Researcher: How does a small helical binder grip a surface where exposed hydrophobic side chains lie among charged and polar ones? The target is a TOBE domain-containing protein from Dehalobacterium formicoaceticum.

Target sequence: MGTGKAENVFDAEIISEGDAKFALANGVKISVSTELEGRVKVSIAPEDIILSGGTFISSARNMLKGVVTDLKIGDRSVQVLLDIGIPLVVLITRQSLQDMNIQKGNELYAVFKTMAVKVIKP

Starting binder: SLEEKLIEALENFDNSSEAFQYVLDLSVRLMVKGYTAEQVWEIVQKELEAKGIPYNEAKRRMYDFLFN

The predicted pose of the binder on its target:
Amino acid sequence: MGTGKAENVFDAEIISEGDAKFALANGVKISVSTELEGRVKVSIAPEDIILSGGTFISSARNMLKGVVTDLKIGDRSVQVLLDIGIPLVVLITRQSLQDMNIQKGNELYAVFKTMAVKVIKP
Amino acid sequence: SLEEKLIEALENFDNSSEAFQYVLDLSVRLMVKGYTAEQVWEIVQKELEAKGIPYNEAKRRMYDFLFN
């Protein structure tokens, strides 16, 4: 019934802390780069999110810890449902699934840049 | 080794979205183990530069990921 694709679209409010802007979505702070203010929708393509088993030094402003709640294994790719405080869908390769031995219950970091977050008027 | 996997993935790189994602995943895993962005970039740049002009966009995207 909805817009079809299992996407990452959340209602959020833009907040500023110094020079940095965040979209606050159900208590989760997502670093964004936007001129918009107030109430927004944020969208993050599942393929623009990287899963990591740990932290690392990076220019990525979003490195959010979550728990794997589901895996939907397709022919070419895997959709990983990660609970970071909001339900995030991440698209990974089947090879990465195998390499990292990703399973339900694992704790992983969702890594993505501010530029990967689309900020949209409601 | 993880570095060998990255080199192999880059040698087999075909400009597909899947290949790029796998290279990113391997790069992140190397950085979790203590590689710097500069060390990862040196590997990526060397391998993609050897492939030539059709792979310049992938090289740019990797640079942006690692440093911007």

Modeller: It has to cover the greasy parts while leaving the polar groups with partners or water. Here the binder's second and fourth helices meet target I50 and F56, while its first and second approach target D99. All structures and effects discussed here come from comparing computed models, not from measurement.

Researcher: True or false: M31→Q, in the binder's second helix, costs some binding.

Modeller: False; predicted binding is retained. Glutamine rests against target F56 as methionine does, so this contact seems to accept a polar side chain of similar length. The starting design remains the baseline.

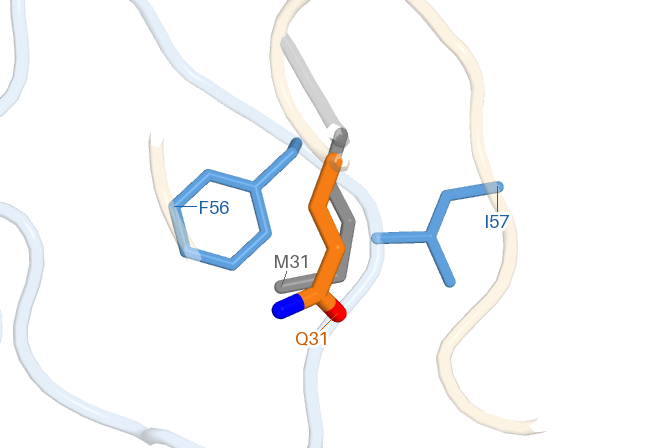
M31→Q near target F56 and I57, with the old side chain gray, the new one orange and target residues blue. These views use one predicted model apiece and draw its polar contacts as dashes; the description keeps to bonds found in a majority of the models.

Researcher: Is F65→W, in the fourth helix, an improvement?

Modeller: Yes, a predicted improvement. Phenylalanine packs against target I50, and its backbone hydrogen-bonds to target K113. Tryptophan keeps both, extends the packing to target F56 and K113, and adds a backbone hydrogen bond to target S59. The larger ring probably covers more of this hydrophobic patch. This mutant becomes the baseline.

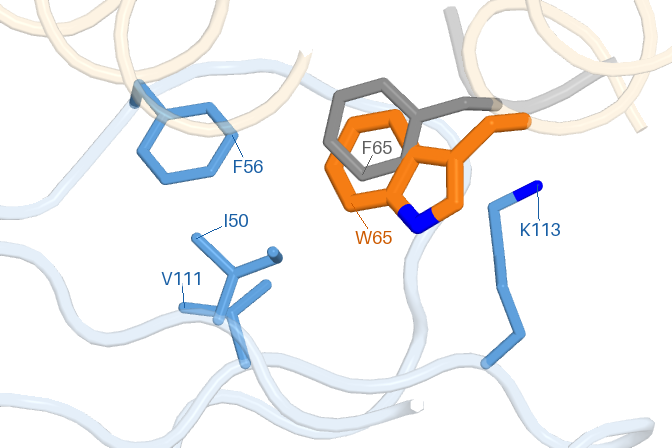
F65→W with target I50, F56, V111 and K113.

Researcher: What is the net effect of R29→K, in the second helix?

Modeller: A large predicted loss. Arginine lies against target D99 and M100 and forms a salt bridge with the aspartate. Lysine keeps only the M100 contact. The charge is unchanged, so arginine's reach and broad guanidinium group are probably what matter.

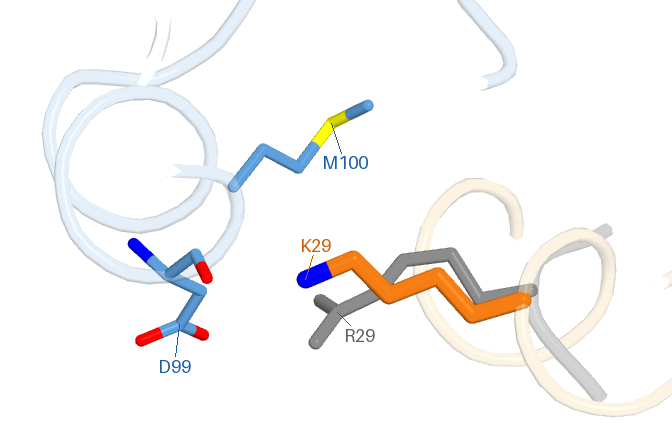
R29→K with target D99 and M100.

Researcher: Does K5→E, in the first helix, make a stronger binder?

Modeller: No, it is predicted to be weaker. The lysine's salt bridge to target D99 gives way to neighbouring negative charges, which likely repel. Binder Q21 gains contact with target E47, but binder Y22 stops packing against D99 and binder W65 loses its bond to target S59.

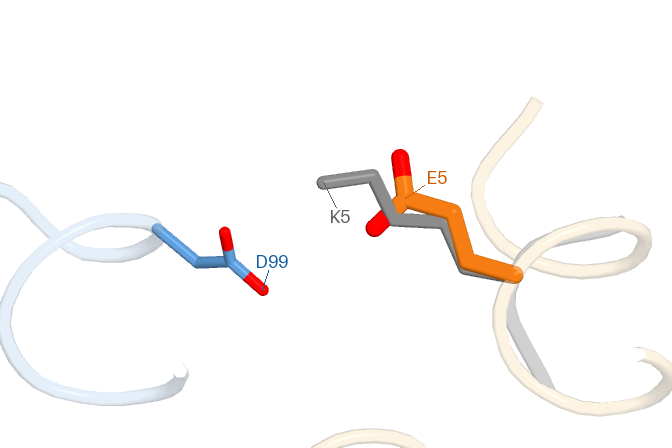
K5→E with target D99.

Researcher: True or false: V28→I, in the second helix, costs binding.

Modeller: True, the models show a loss. Both side chains sit against target I50 and F56, so the contacts don't explain it. Perhaps the space is too snug for an extra carbon.

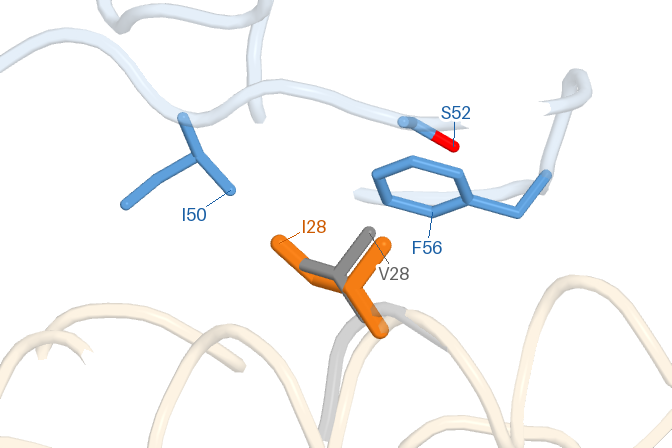
V28→I with target I50, S52 and F56.

Researcher: Is Y22→R, on the same helix, an improvement over the baseline?

Modeller: No, a predicted step backward. Tyrosine packs against target Q95 and D99 and hydrogen-bonds to D99. Arginine keeps the Q95 contact and forms a salt bridge with D99, but no longer packs against it. Binder E18 also loses its salt bridge to target R76. A complementary charge apparently cannot fully replace the ring.

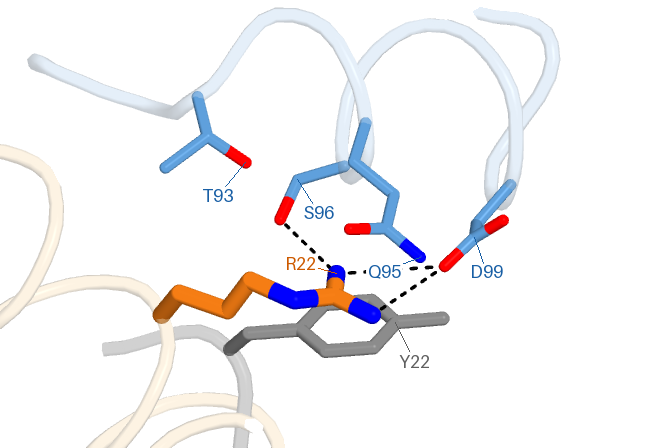
Y22→R with target T93, Q95, S96 and D99.

Researcher: What is the net effect of Y22→N?

Modeller: A large loss in predicted binding. Asparagine meets target T93 instead of Q95 and D99, probably because it is too short. The binder also shifts: its S17 and E18 find target E47 and S77, respectively, while its K5, R29 and M31 lose contacts with target D99, M100 and F56.

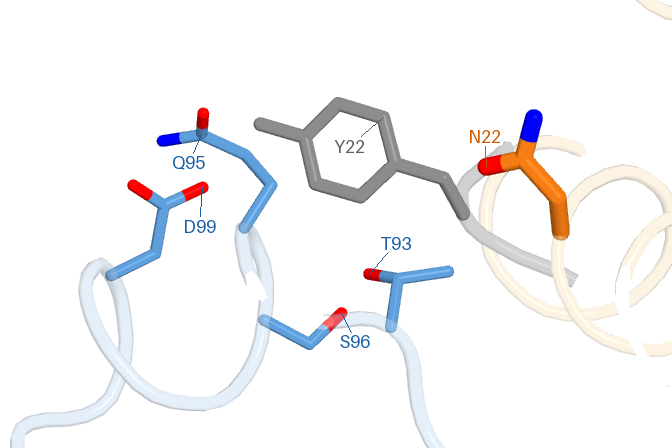
Y22→N with target T93, Q95, S96 and D99.

Researcher: Is the Y22→T mutant a stronger binder?

Modeller: No, far weaker in the predictions. Threonine only grazes target T93, giving up tyrosine's contacts with Q95 and D99, and binder W65 loses its bond to target S59. A hydroxyl seems of little use so close to the backbone.

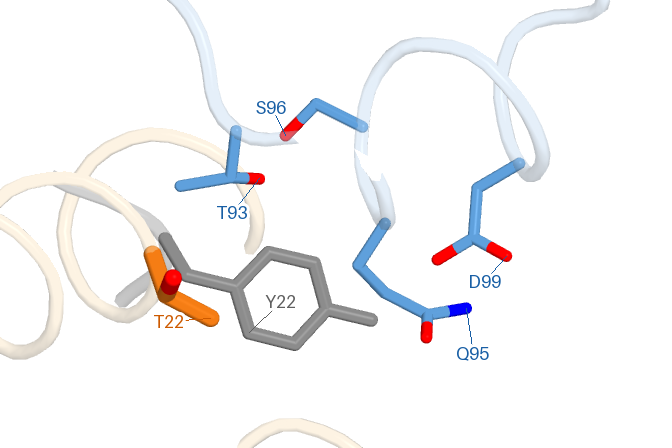
Y22→T with target T93, Q95, S96 and D99.

Researcher: True or false: W65→E costs binding.

Modeller: True, and the predicted loss is large. The backbone bonds to target S59 and K113 survive, but the packing against I50, F56 and K113 disappears. Binder Q21 also loses its hydrogen bond to the backbone of target L91. Together with the gain from phenylalanine to tryptophan, this suggests that hydrophobic coverage is what position 65 supplies.

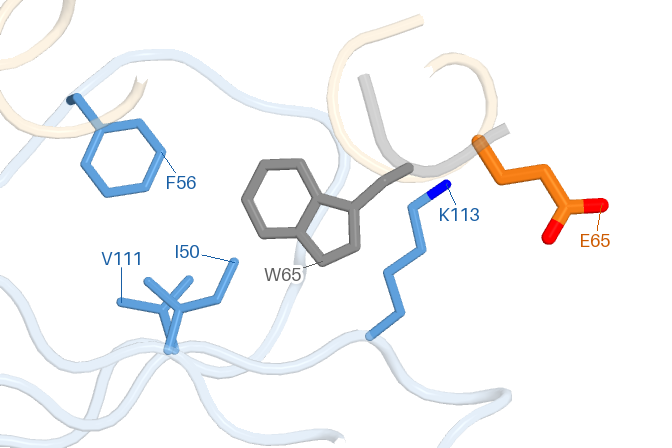
W65→E with target I50, F56, V111 and K113.

Researcher: Is E18→W, in the second helix, an improvement?

Modeller: No, it is predicted to be on par. Glutamate forms a salt bridge with target R76 and rests against T93. Tryptophan gives up the bridge and lies across target S77, L91 and T93. The new packing may offset the lost charge pair, or neither may contribute much. The baseline keeps glutamate.

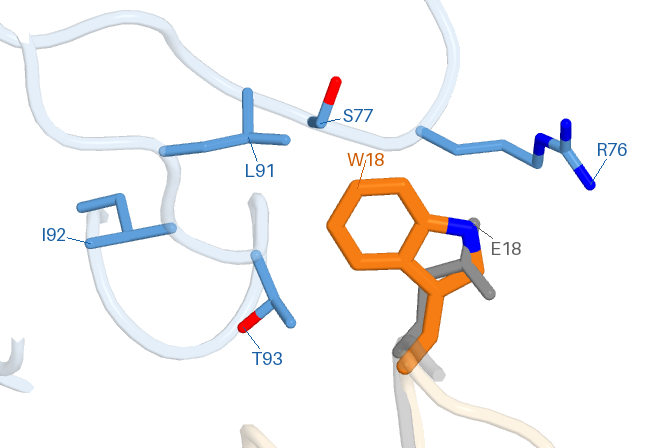
E18→W with target R76, S77, L91 and T93.

Researcher: What is the net effect of L66→Q, in the fourth helix?

Modeller: A large computed loss. Leucine only brushes target S59 and K113, and glutamine brushes K113 alone. Binder Q21's bond to target L91 also goes. Such light contacts hardly explain the drop; leucine may help hold the binder's own helices in place.

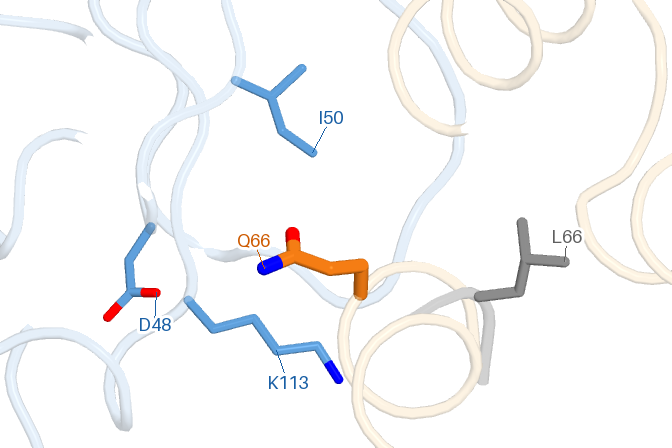
L66→Q near target D48, I50 and K113, with the old binder laid onto the new pose.

Researcher: Does E18→D give a stronger binder?

Modeller: No, an equivalent one by prediction. The shorter acid keeps the salt bridge to target R76 and drops the contact with T93. With tryptophan also tolerated, this position looks permissive.

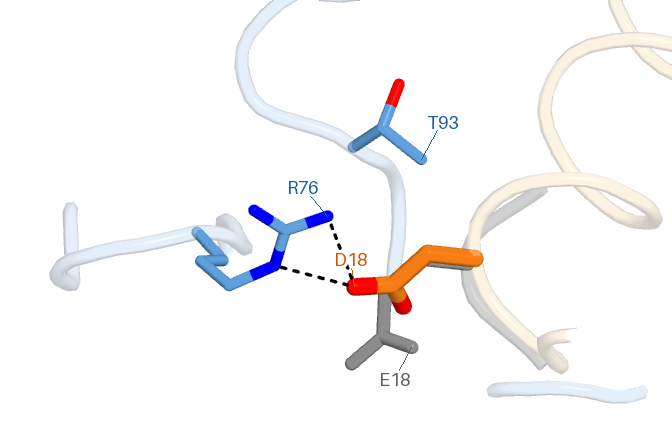
E18→D with target R76 and T93.

Researcher: True or false: F67→Q, in the fourth helix, costs binding.

Modeller: True, predicted binding falls sharply. Phenylalanine makes only glancing contact with target S59, and glutamine has no lasting contact. However, binder W65 loses its hold on target F56 and S59, and binder Q21 its bond to target L91. The ring may work indirectly, helping to position W65.

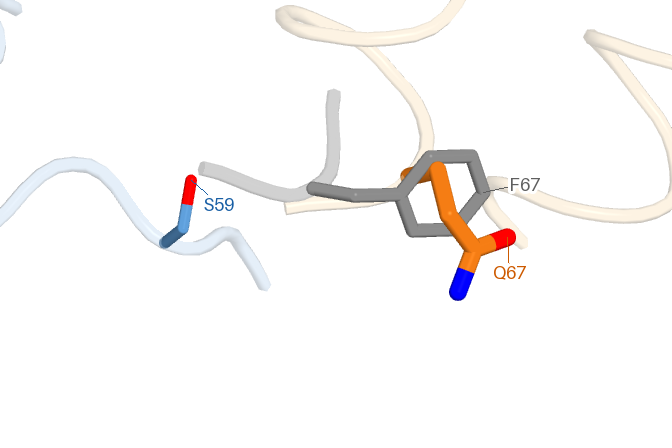
F67→Q with target S59.

Researcher: Is M31→V an improvement?

Modeller: No, the models put it level with the baseline. Valine loses methionine's contact with target F56, and the binder shifts. Its D14 pairs with target R76 and its S17 bonds to target E47, while its K5 and Y22 lose their bonds to target D99 and its Q21 the bond to target L91. The tie may reflect those trades, so it says little about position 31 alone. Methionine stays.

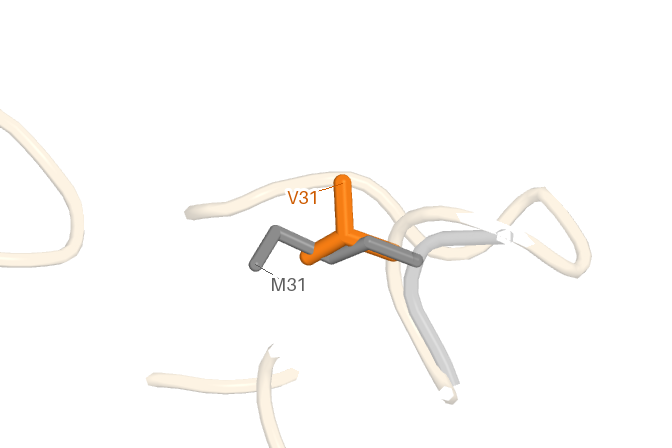
M31→V, with the old binder laid onto the new pose and no target residue close enough to draw.

Researcher: What is the net effect of Y22→M?

Modeller: A large predicted loss. Methionine still lies against target Q95 but no longer engages D99, and a new backbone bond from binder N68 to target S59 does not make up the difference. Of the replacements at 22, only arginine keeps a polar link to D99, and it suffers least. That suggests the position needs both packing and a donor that reaches the aspartate.

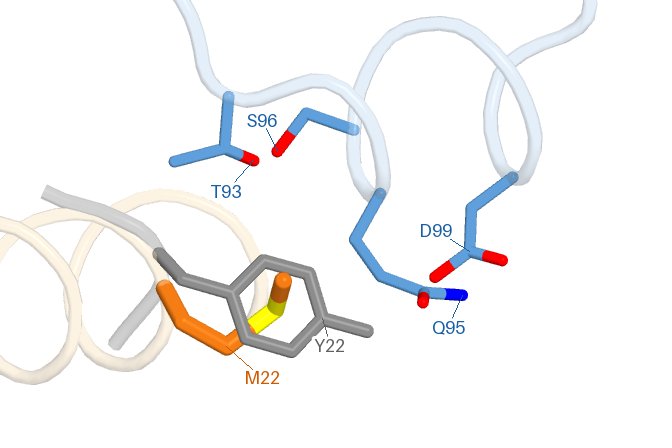
Y22→M with target T93, Q95, S96 and D99.

Researcher: Is Q21→L, in the second helix, a stronger binder?

Modeller: Yes, predicted to be stronger. Glutamine hydrogen-bonds to the backbone of target L91 and packs against T93. Leucine just skims target E47, L91 and T93, and binder W65 loses its bond to target S59. The contacts don't account for the gain. Leucine may favor the helix, or cost less to shield from water. It joins W65 in the new baseline.

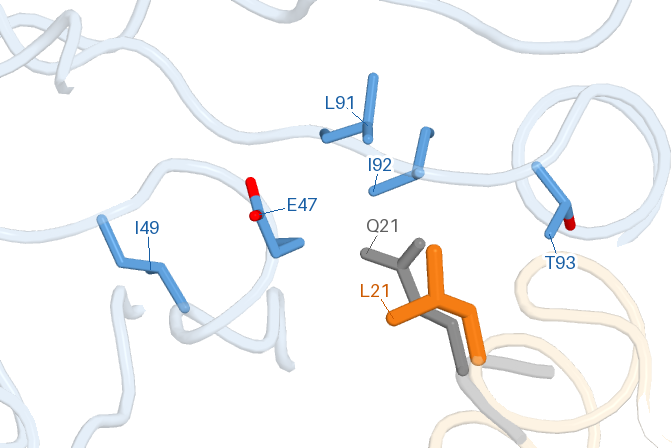
Q21→L with target E47, L91 and T93.

Researcher: True or false: V28→I costs binding on this new baseline.

Modeller: True, and this time the predicted loss is large. Isoleucine again keeps valine's contacts with target I50 and F56, and binder W65 even gains one with target V111. The contacts give no clear cause, but losses on both backgrounds fit a tight size limit.

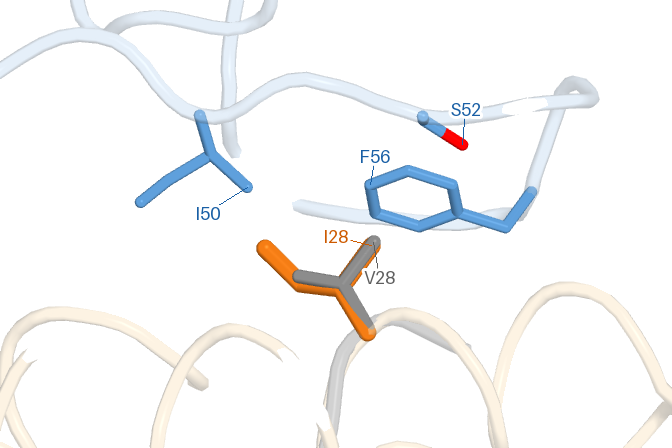
V28→I with target I50, S52 and F56.

Researcher: Is L21→S an improvement?

Modeller: No, a step backward in the models. Serine loses leucine's light contacts with target E47 and L91 and merely grazes T93. Since leucine outdoes both glutamine and serine, a nonpolar side chain of moderate size seems to suit this spot.

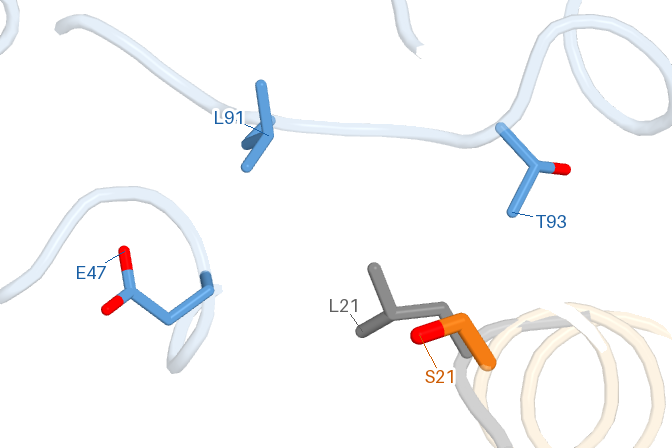
L21→S with target E47, L91 and T93.

Researcher: Which design comes out best overall?

Modeller: The one carrying F65→W and Q21→L. It is predicted to bind far better than the start, and its interface is modelled with confidence.

Final binder: SLEEKLIEALENFDNSSEAFLYVLDLSVRLMVKGYTAEQVWEIVQKELEAKGIPYNEAKRRMYDWLFN

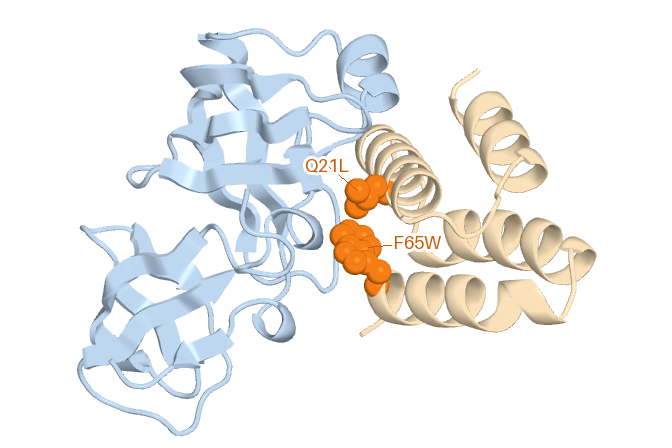
The final complex, with the target pale blue, the binder pale orange and the changed side chains as orange spheres.

Researcher: So what does this target want from a binder?

Modeller: Over target I50 and F56, the predictions favor a large aromatic at binder position 65 and a compact valine at 28. Binder L24 and V32 also cover that patch, though neither is varied here. Around target D99, they favor lysine at binder position 5, arginine at 29 and tyrosine at 22, whose ring also lies against target Q95. They prefer leucine at binder position 21 and hydrophobic residues at 66 and 67, despite little direct contact, while 18 and 31 allow more freedom. They disfavor an acid at 5 or 65, lysine at 29, extra bulk at 28, a short or purely nonpolar side chain at 22, and polar replacements at 21, 66 or 67.